The target is chorismate mutase from Paracholeplasma, possibly a single domain of the protein. The binder is an antibody Fv, and its site spans two helical stretches, the loop following the first, and the acidic C-terminal end.

Target sequence: MNKLEQARIIIDDVDQQIAELFKKRMHAVMDVLSHKIENHLPVLDSIREAQMIEKNLSRFNDDSLKAYYESFLKSILDISKAYQEDHYE

Starting Fv: VH: QVQLQESGPGLVKPSETLSVTCTVSGGSISSGHRNLGWIRQPPGKGLEWIGSIYFNGIIVYNPSLKSRVTISVDTSKNQFSLKLSSVTAADTAVYYCARSTHTRKYENGGLRSRKFHHWGQGTLVTVSS VL: DIQMTQSPSTLSASVGDSVTITCRASQSVDDYLAWYQQKPGKAPKLLIYKASTLYSGVPSRFSGSGSGTEFTLTISSLQPDDFATYYCQQSYISIYTFGQGTKLEIK

The predicted pose of the binder on its target:
């Protein structure tokens, strides 16, 4: 098995784990949304989003990937907001 | 595609309970986004939101009406209902049901809108002796 | 509670005119604002949502702008069909509120 095939096996396994964690995260997001609806709060919480990004970046120990990880976090927040907005109506 | 039709009593006596029902066709209340709301309009006056049902059956009411309003869903009949207790002449209005749904999915990151894009024709309920 | 105030309450204009209707929120609603048109004896129709996005089938002579607390609906080159009452509505939170309405009358 060449190095490309070995790398793809690892990526496929990781993608499967990411999918399970994504489902878990999105279920928790729906609980957050239920709270927002019940308490008449908006979806957007800019302070919380900034805190989440800062917390995750401060504990991310890979300077070469840090900028890419920040983009990933922003994408997750955008997807989370989209999912909440779809269900707030 | 989705059709909303209100039905109500026409006339209600003061102090009684006003009851109106919205029948949904061309779609299911139990499917996905059940963002249905009740809005009323007294003759010659503006629109007043009464309450909405959100996902998971969460119901939110206008605070000014909250003590007198009950909103319910009957999924077997595809019906969305409003009860308003202890009515007075001030509750005379056209009662509308309206739907807020998405016509888009995640293909472009989702399109947000908490808007009422489908309305029923309304039903007049008069509160009079 | 988020109050929505429209101005003017009544507006007289002629076919071909351009008019602007203003909606003010008592606190920021970001861009979660919709505009509706209502003709006598009819249910309201959605015109604009998310402050500036035209709903499907709405003529491009309708436009919306604003964010936060101040919003405008502009109707350019008025047509006979545009004489109606207009409402703004915030949906920033789960308690919705409408403006009191602006009646656009033919002169």
């Amino acid at each position: 098995m060449n190095k490309l095939e070995q790398a793809r096996i690892i990526i496929d396994d990781v993608d499967q784990q990411i999918a399970e964690l994504f489902k878990k995260r999105m279920h928790a997001v729906m609980d957050v949304l239920s709270h927002k609806i019940e308490n008449h709060l908006p979806v957007l919480d800019s302070i919380r989003e900034a805190q989440m990004i800062e917390k995750n970046l401060s504990r991310f120990n890979d300077d070469s990937l840090k900028a890419y990880y920040e983009s990933f976090l922003k994408s997750i927040l955008d997807i989370s907001k989209a999912y909440q907005e779809d269900h707030y109506e | 595609q989705v059709q909303l039709q209100e039905s109500g009593p026409g006339l209600v006596k003061p102090s009684e309970t006003l009851s109106v029902t919205c029948t949904v066709s061309g779609g299911s209340i139990s499917s996905g986004h059940r963002n249905l709301g009740w809005i009323r309009q007294p003759p010659g006056k503006g629109l007043e939101w009464i309450g909405s049902i959100y996902f998971n059956g969460i119901i939110v009411y206008n605070p000014s009406l909250k003590s007198r309003v009950t909103i319910s869903v009957d999924t077997s009949k595809n019906q969305f209902s409003l009860k308003l207790s202890s009515v007075t002449a001030a509750d005379t209005a056209v009662y509308y049901c309206a739907r807020s749904t998405h016509t888009r999915k995640y293909e472009n990151g989702g399109l947000r809108s908490r808007k009422f894009h489908h309305w029923g024709q309304g039903t007049l309920v008069t509160v009079s002796s | 509670d988020i109050q929505m105030t429209q101005s003017p309450s009544t507006l007289s204009a002629s076919v071909g005119d351009s008019v602007t209707i203003t909606c003010r929120a008592s606190q920021s609603v970001d861009d979660y604002l919709a505009w509706y048109q209502q003709k006598p004896g009819k249910a309201p129709k959605l015109l604009i949502y998310k402050a500036s996005t035209l709903y499907s089938g709405v003529p491009s002579r309708f436009s919306g702008s604003g964010s936060g607390t101040e919003f405008t609906l502009t109707i350019s080159s008025l047509q006979p069909d545009d004489f109606a009452t207009y409402y703004c509505q915030q949906s920033y939170i789960s308690i919705y509120t409408f403006g009191q309405g602006t009646k656009l009358e033919i002169k």

None of these binders has been made or tested; structures and outcomes alike are computed. H: and L: mark the heavy and light chains, each numbered sequentially, and unprefixed residues belong to the target. Each variant is built on the reference, the best design so far.

The first variant combines H:Y54F, H:S100E and L:Y32N. H:Y54 rests against I37, Y88 and E89, H:S100 hydrogen-bonds to E89, and L:Y32 to E85. The predicted consequence for complex formation is a large loss. No reliable pose emerges. A glutamate beside E89 plausibly repels it, though the three mutations cannot be separated.

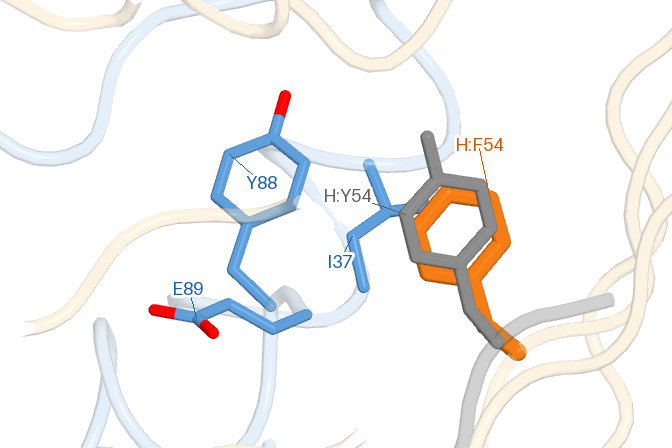
H:Y54F near I37, Y88 and E89, with the old side chain gray, the new one orange and target residues blue. These views use one predicted model apiece and draw its polar contacts as dashes; some don't hold up in repeat predictions, and the text doesn't count them.

H:R112S and H:R114K alter two CDR-H3 arginines, which form salt bridges with D86 and E85 respectively. Where these mutations are made, predicted affinity slips. The binding geometry is uncertain, but serine cannot replace a salt bridge, and lysine offers fewer hydrogen bonds than arginine.

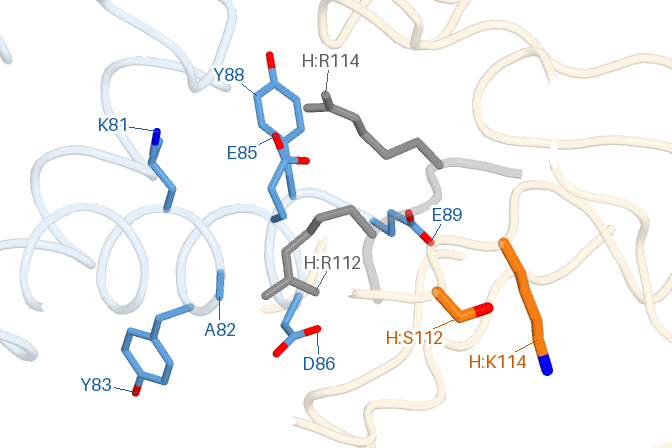
H:R112S and H:R114K laid onto the reference pose near A82, E85, D86 and E89.

L:I93P and L:S94G fall in CDR-L3. L:I93 lies against H40, L41 and P42, while L:S94 hydrogen-bonds to H40 and the I37 backbone, and through its own backbone to Y88. Modelled affinity is greatly diminished versus the reference, with no dependable pose. Proline and glycine may reshape the loop as well as shed contacts.

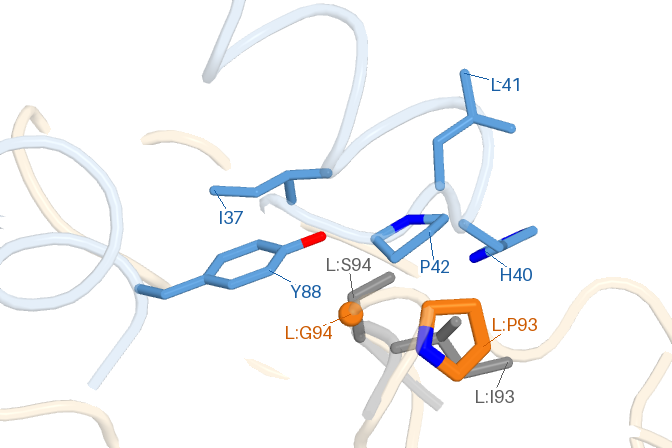
L:I93P and L:S94G near I37, H40, L41, P42 and Y88.

The same two positions change in L:I93L and L:S94R, joined by H:I58T, whose isoleucine touches S34 and I37. This set is predicted to weaken binding sharply, and its placement is unresolved. Arginine may be too bulky for the serine's niche, although the other mutations could contribute.

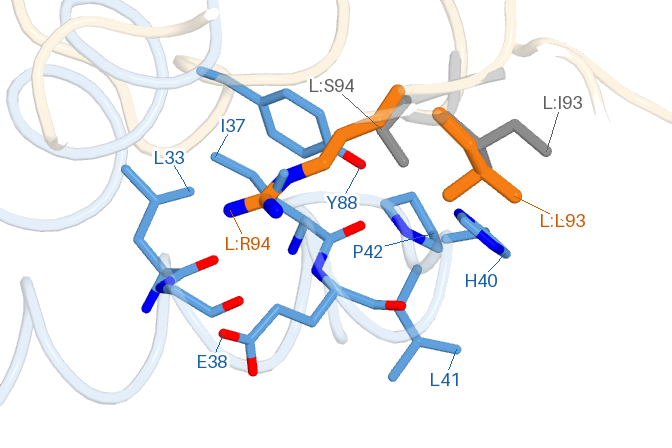
L:I93L and L:S94R laid onto the reference pose near I37, E38, H40 and Y88.

H:N35L, H:F55L and H:I58L introduce leucines where the old residues touch E89; M30, L33 and I37; and S34 and I37, respectively. By the model, they likely have little effect on binding, and the reference stays. H:L35 still touches E89 and H:L58 adds E38, while H:L55 leaves the hydrophobic patch and only grazes E89. Gains and losses may cancel.

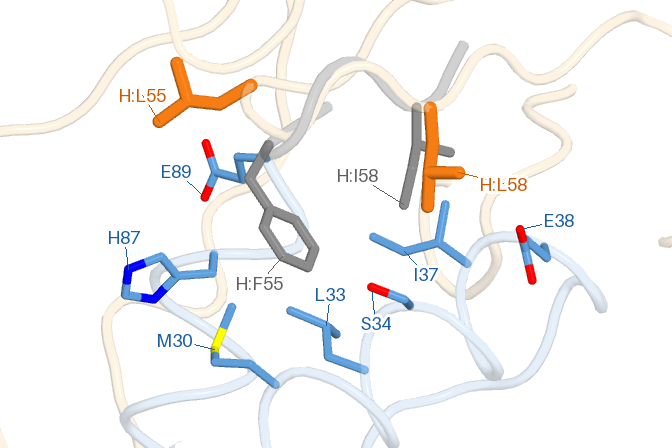
H:F55L and H:I58L near M30, L33, S34, I37 and E38.

L:S94G alone removes the hydroxyl from the serine that links I37, H40 and Y88. The computed result is a large loss in complex formation, without a trustworthy pose. This mutation is thus enough to account for the earlier loss alongside L:I93P. Together with the arginine variant, it suggests the position needs a small hydrogen-bonding side chain.

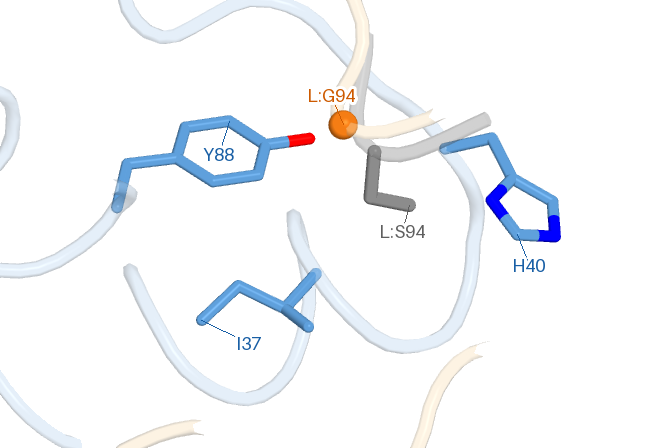
L:S94G near I37, H40 and Y88.

H:N35E, H:R114N and L:I93S replace a contact with E89, the salt bridge to E85, and the packing on H40 through P42. With these in place, predicted affinity falls steeply. The model finds no settled arrangement. Likely causes are a more negative surface facing the acidic end and less nonpolar contact with the loop.

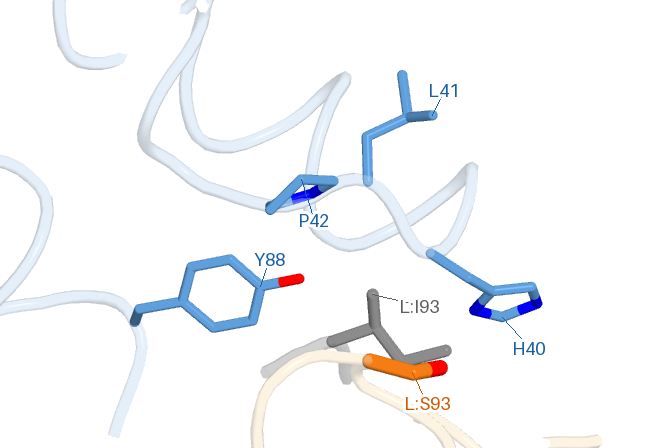
L:I93S laid onto the reference pose near H40, L41 and P42.

L:Y32R replaces the CDR-L1 tyrosine that both lies against E85 and hydrogen-bonds to it. Expected affinity is diminished relative to the reference, and the pose is uncertain. Arginine could in principle pair with E85, so charge alone does not explain this; the ring's shape may matter more.

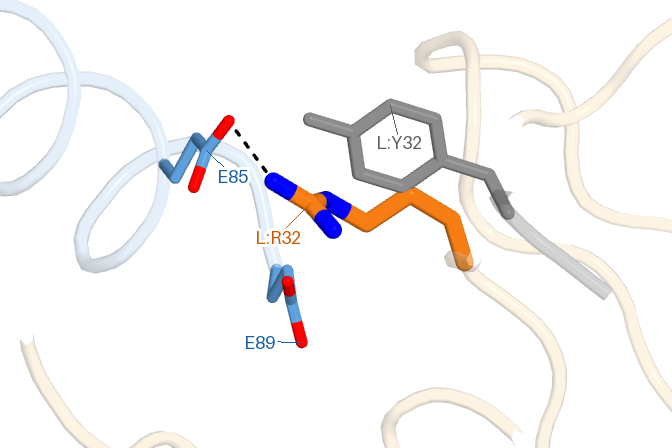
L:Y32R near E85 and E89.

H:V60T, H:R112E and L:D30T come next. H:V60 only brushes I37 and H40, and L:D30 brushes L44, whereas H:R112 pairs with D86 and bonds to the A82 backbone. The combination is predicted to weaken binding. With no firm pose to inspect, charge reversal beside E85 and D86 is the likeliest cause.

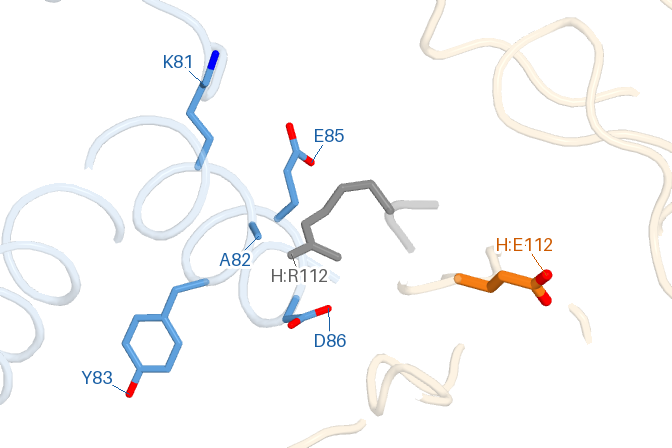
H:R112E laid onto the reference pose near A82, E85 and D86.

H:S113I and L:I95L change a serine whose backbone bonds to E89 and an isoleucine that contacts H40. According to the model, they likely diminish binding, and no clear pose results. Isoleucine may suit the acidic surroundings poorly or distort CDR-H3, but the light-chain mutation could equally be responsible.

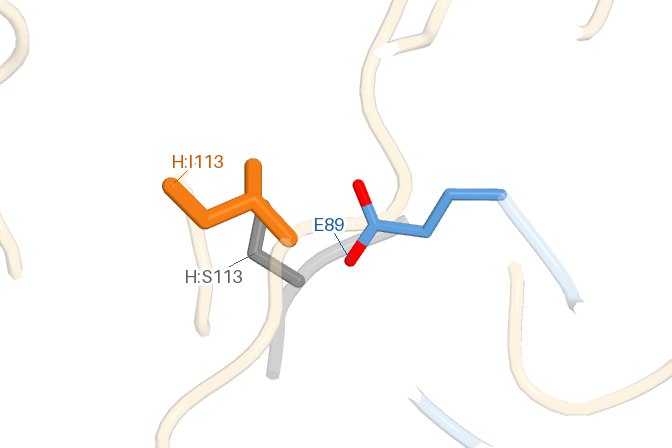
H:S113I near E89.

H:H33S and H:N56R replace a histidine resting on H87 and an asparagine that scarcely reaches S34. The predicted effect on complex formation is a large gain, and this variant becomes the reference. H:R56 lies along M30, forms a salt bridge with D31 and hydrogen-bonds to S34. H:S33 only grazes E89, while the H:H102 backbone gains a bond to it. The arginine's reach to the helix is an attractive explanation, though the smaller serine may also help the C-terminal end settle.

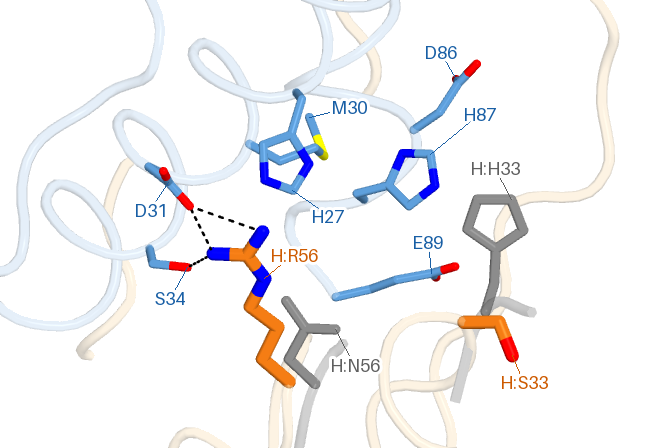
H:N56R and H:H33S near M30, D31, S34, H87 and E89.

On this new reference, H:S33N, H:N35I and H:R114K alter two residues near E89 and the arginine that pairs with E85 and touches Y88. Where they are made, modelled affinity drops sharply. H:N33 touches H87, H:I35 touches Y88 and E89, and H:K114 contacts only E89, with L:K50 taking over the E85 salt bridge. E89 loses backbone hydrogen bonds from H:F55 and H:H102, and its contact with H:Y54. A less well anchored terminus may explain the loss.

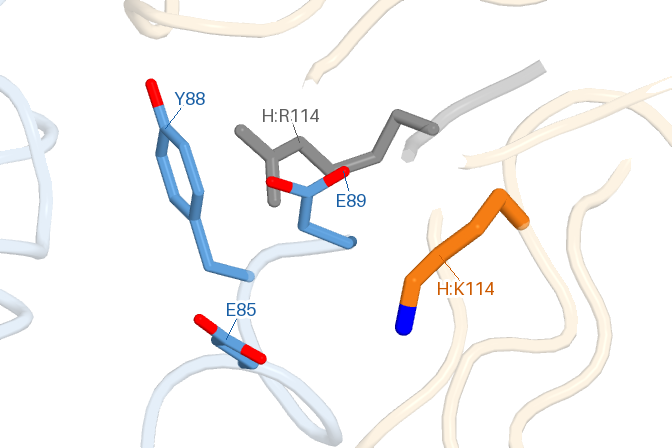
H:R114K near E85, Y88 and E89.

L:Y96R changes a CDR-L3 tyrosine with no consistent target contact. Predicted affinity is improved over the reference, and the mutation is carried forward. L:R96 hydrogen-bonds to the E89 backbone, as H:N35 now does, and H:R34 engages D86 and H87. The bonds from H:F55 and H:H102 to E89 disappear here too, but with replacements. A long cationic side chain probably suits the negatively charged chain end.

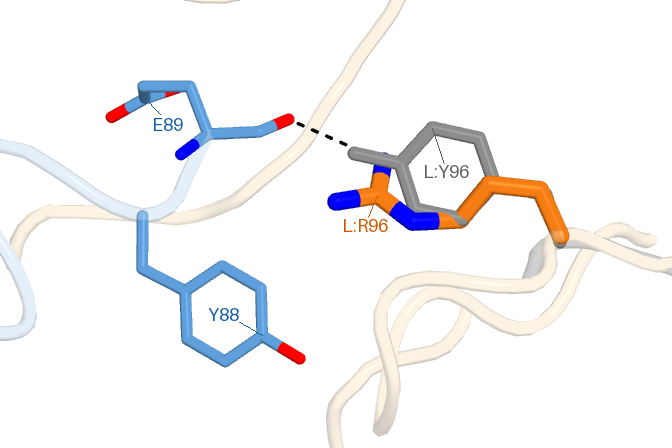
L:Y96R near Y88 and E89.

H:N35I, H:H102Y and H:S113R follow. H:N35 bonds to the E89 backbone, H:H102 bonds to the D86 backbone, and H:S113 now hardly touches E89. The three are predicted to strengthen binding and enter the reference. H:R113 forms salt bridges with D86 and E89, H:Y102 lies against both and hydrogen-bonds to E89, and H:I35 contacts H87 and Y88. H:R34 loses its contacts, while H:R104 reaches D86 and H:F55 reaches Y83. Better pairing with the acids is a plausible cause. H:N35I also appeared in a losing variant, so its own value is unknown.

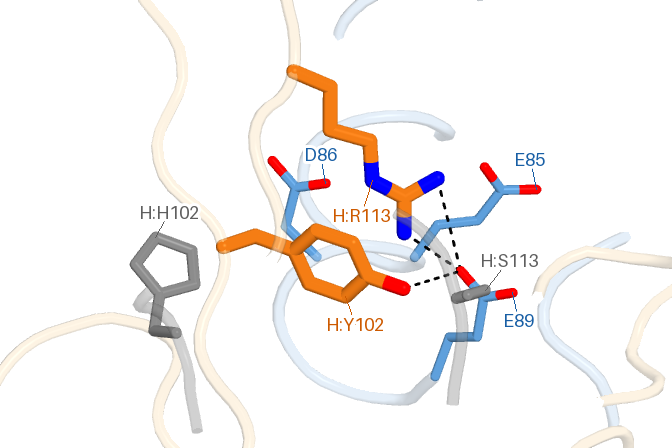
H:H102Y and H:S113R near E85, D86 and E89.

H:Y54N replaces the CDR-H2 ring that lies against I37 and Y88. The model indicates that it likely diminishes binding severely, and gives no credible pose. Asparagine probably cannot cover this nonpolar surface. Whether the tyrosine hydroxyl matters remains open, since phenylalanine appears only alongside other mutations.

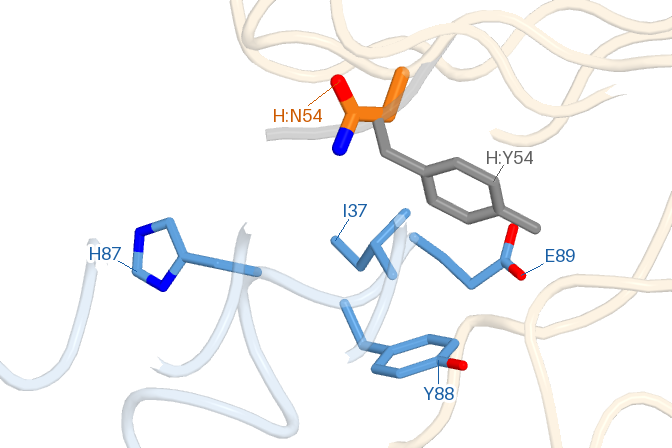
H:Y54N near I37, H87, Y88 and E89.

The best design overall carries H:H33S, H:N35I, H:N56R, H:H102Y, H:S113R and L:Y96R. It is predicted to bind far better than the starting Fv, with a confidently modelled interface.

Final Fv: VH: QVQLQESGPGLVKPSETLSVTCTVSGGSISSGSRILGWIRQPPGKGLEWIGSIYFRGIIVYNPSLKSRVTISVDTSKNQFSLKLSSVTAADTAVYYCARSTYTRKYENGGLRRRKFHHWGQGTLVTVSS VL: DIQMTQSPSTLSASVGDSVTITCRASQSVDDYLAWYQQKPGKAPKLLIYKASTLYSGVPSRFSGSGSGTEFTLTISSLQPDDFATYYCQQSYISIRTFGQGTKLEIK

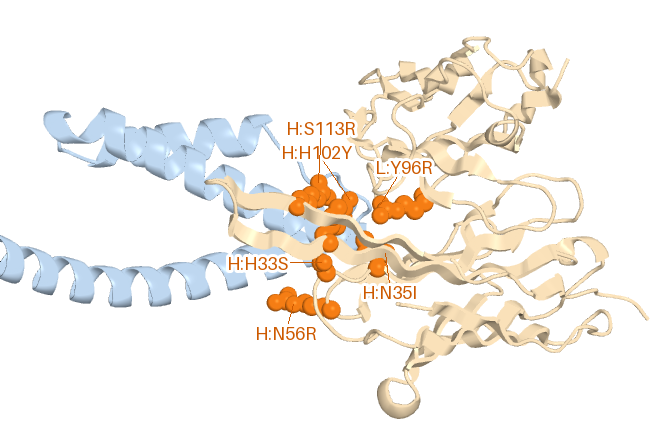
The final complex, with the target pale blue, the binder pale orange and the side chains that differ from the start as orange spheres.

The predictions favor a binder that grips I37 and Y88 and meets the nearby acids with well-placed positive charge. Single mutations give the firmest guidance: a ring at H:54, a small hydroxyl-bearing residue at L:94, tyrosine at L:32 against E85, and arginine at L:96 toward the terminal backbone. Grouped mutations support arginine at H:56 for D31, arginine at H:113 for D86 and E89, and tyrosine at H:102. Nonpolar side chains at H:55, H:58 and L:93 cover the first helical stretch and its loop, with some apparent latitude in the first two.

The predictions disfavor glycine at L:94 and asparagine at H:54 and, less directly, new acids facing the C-terminal end. Every variant that replaces H:R112 or H:R114 is also predicted to lose affinity, although neither is a main contact in the final model. Positive charge is not favored everywhere: arginine appears to help at peripheral positions with a polar partner in reach, but not in place of the fitted ring at L:32.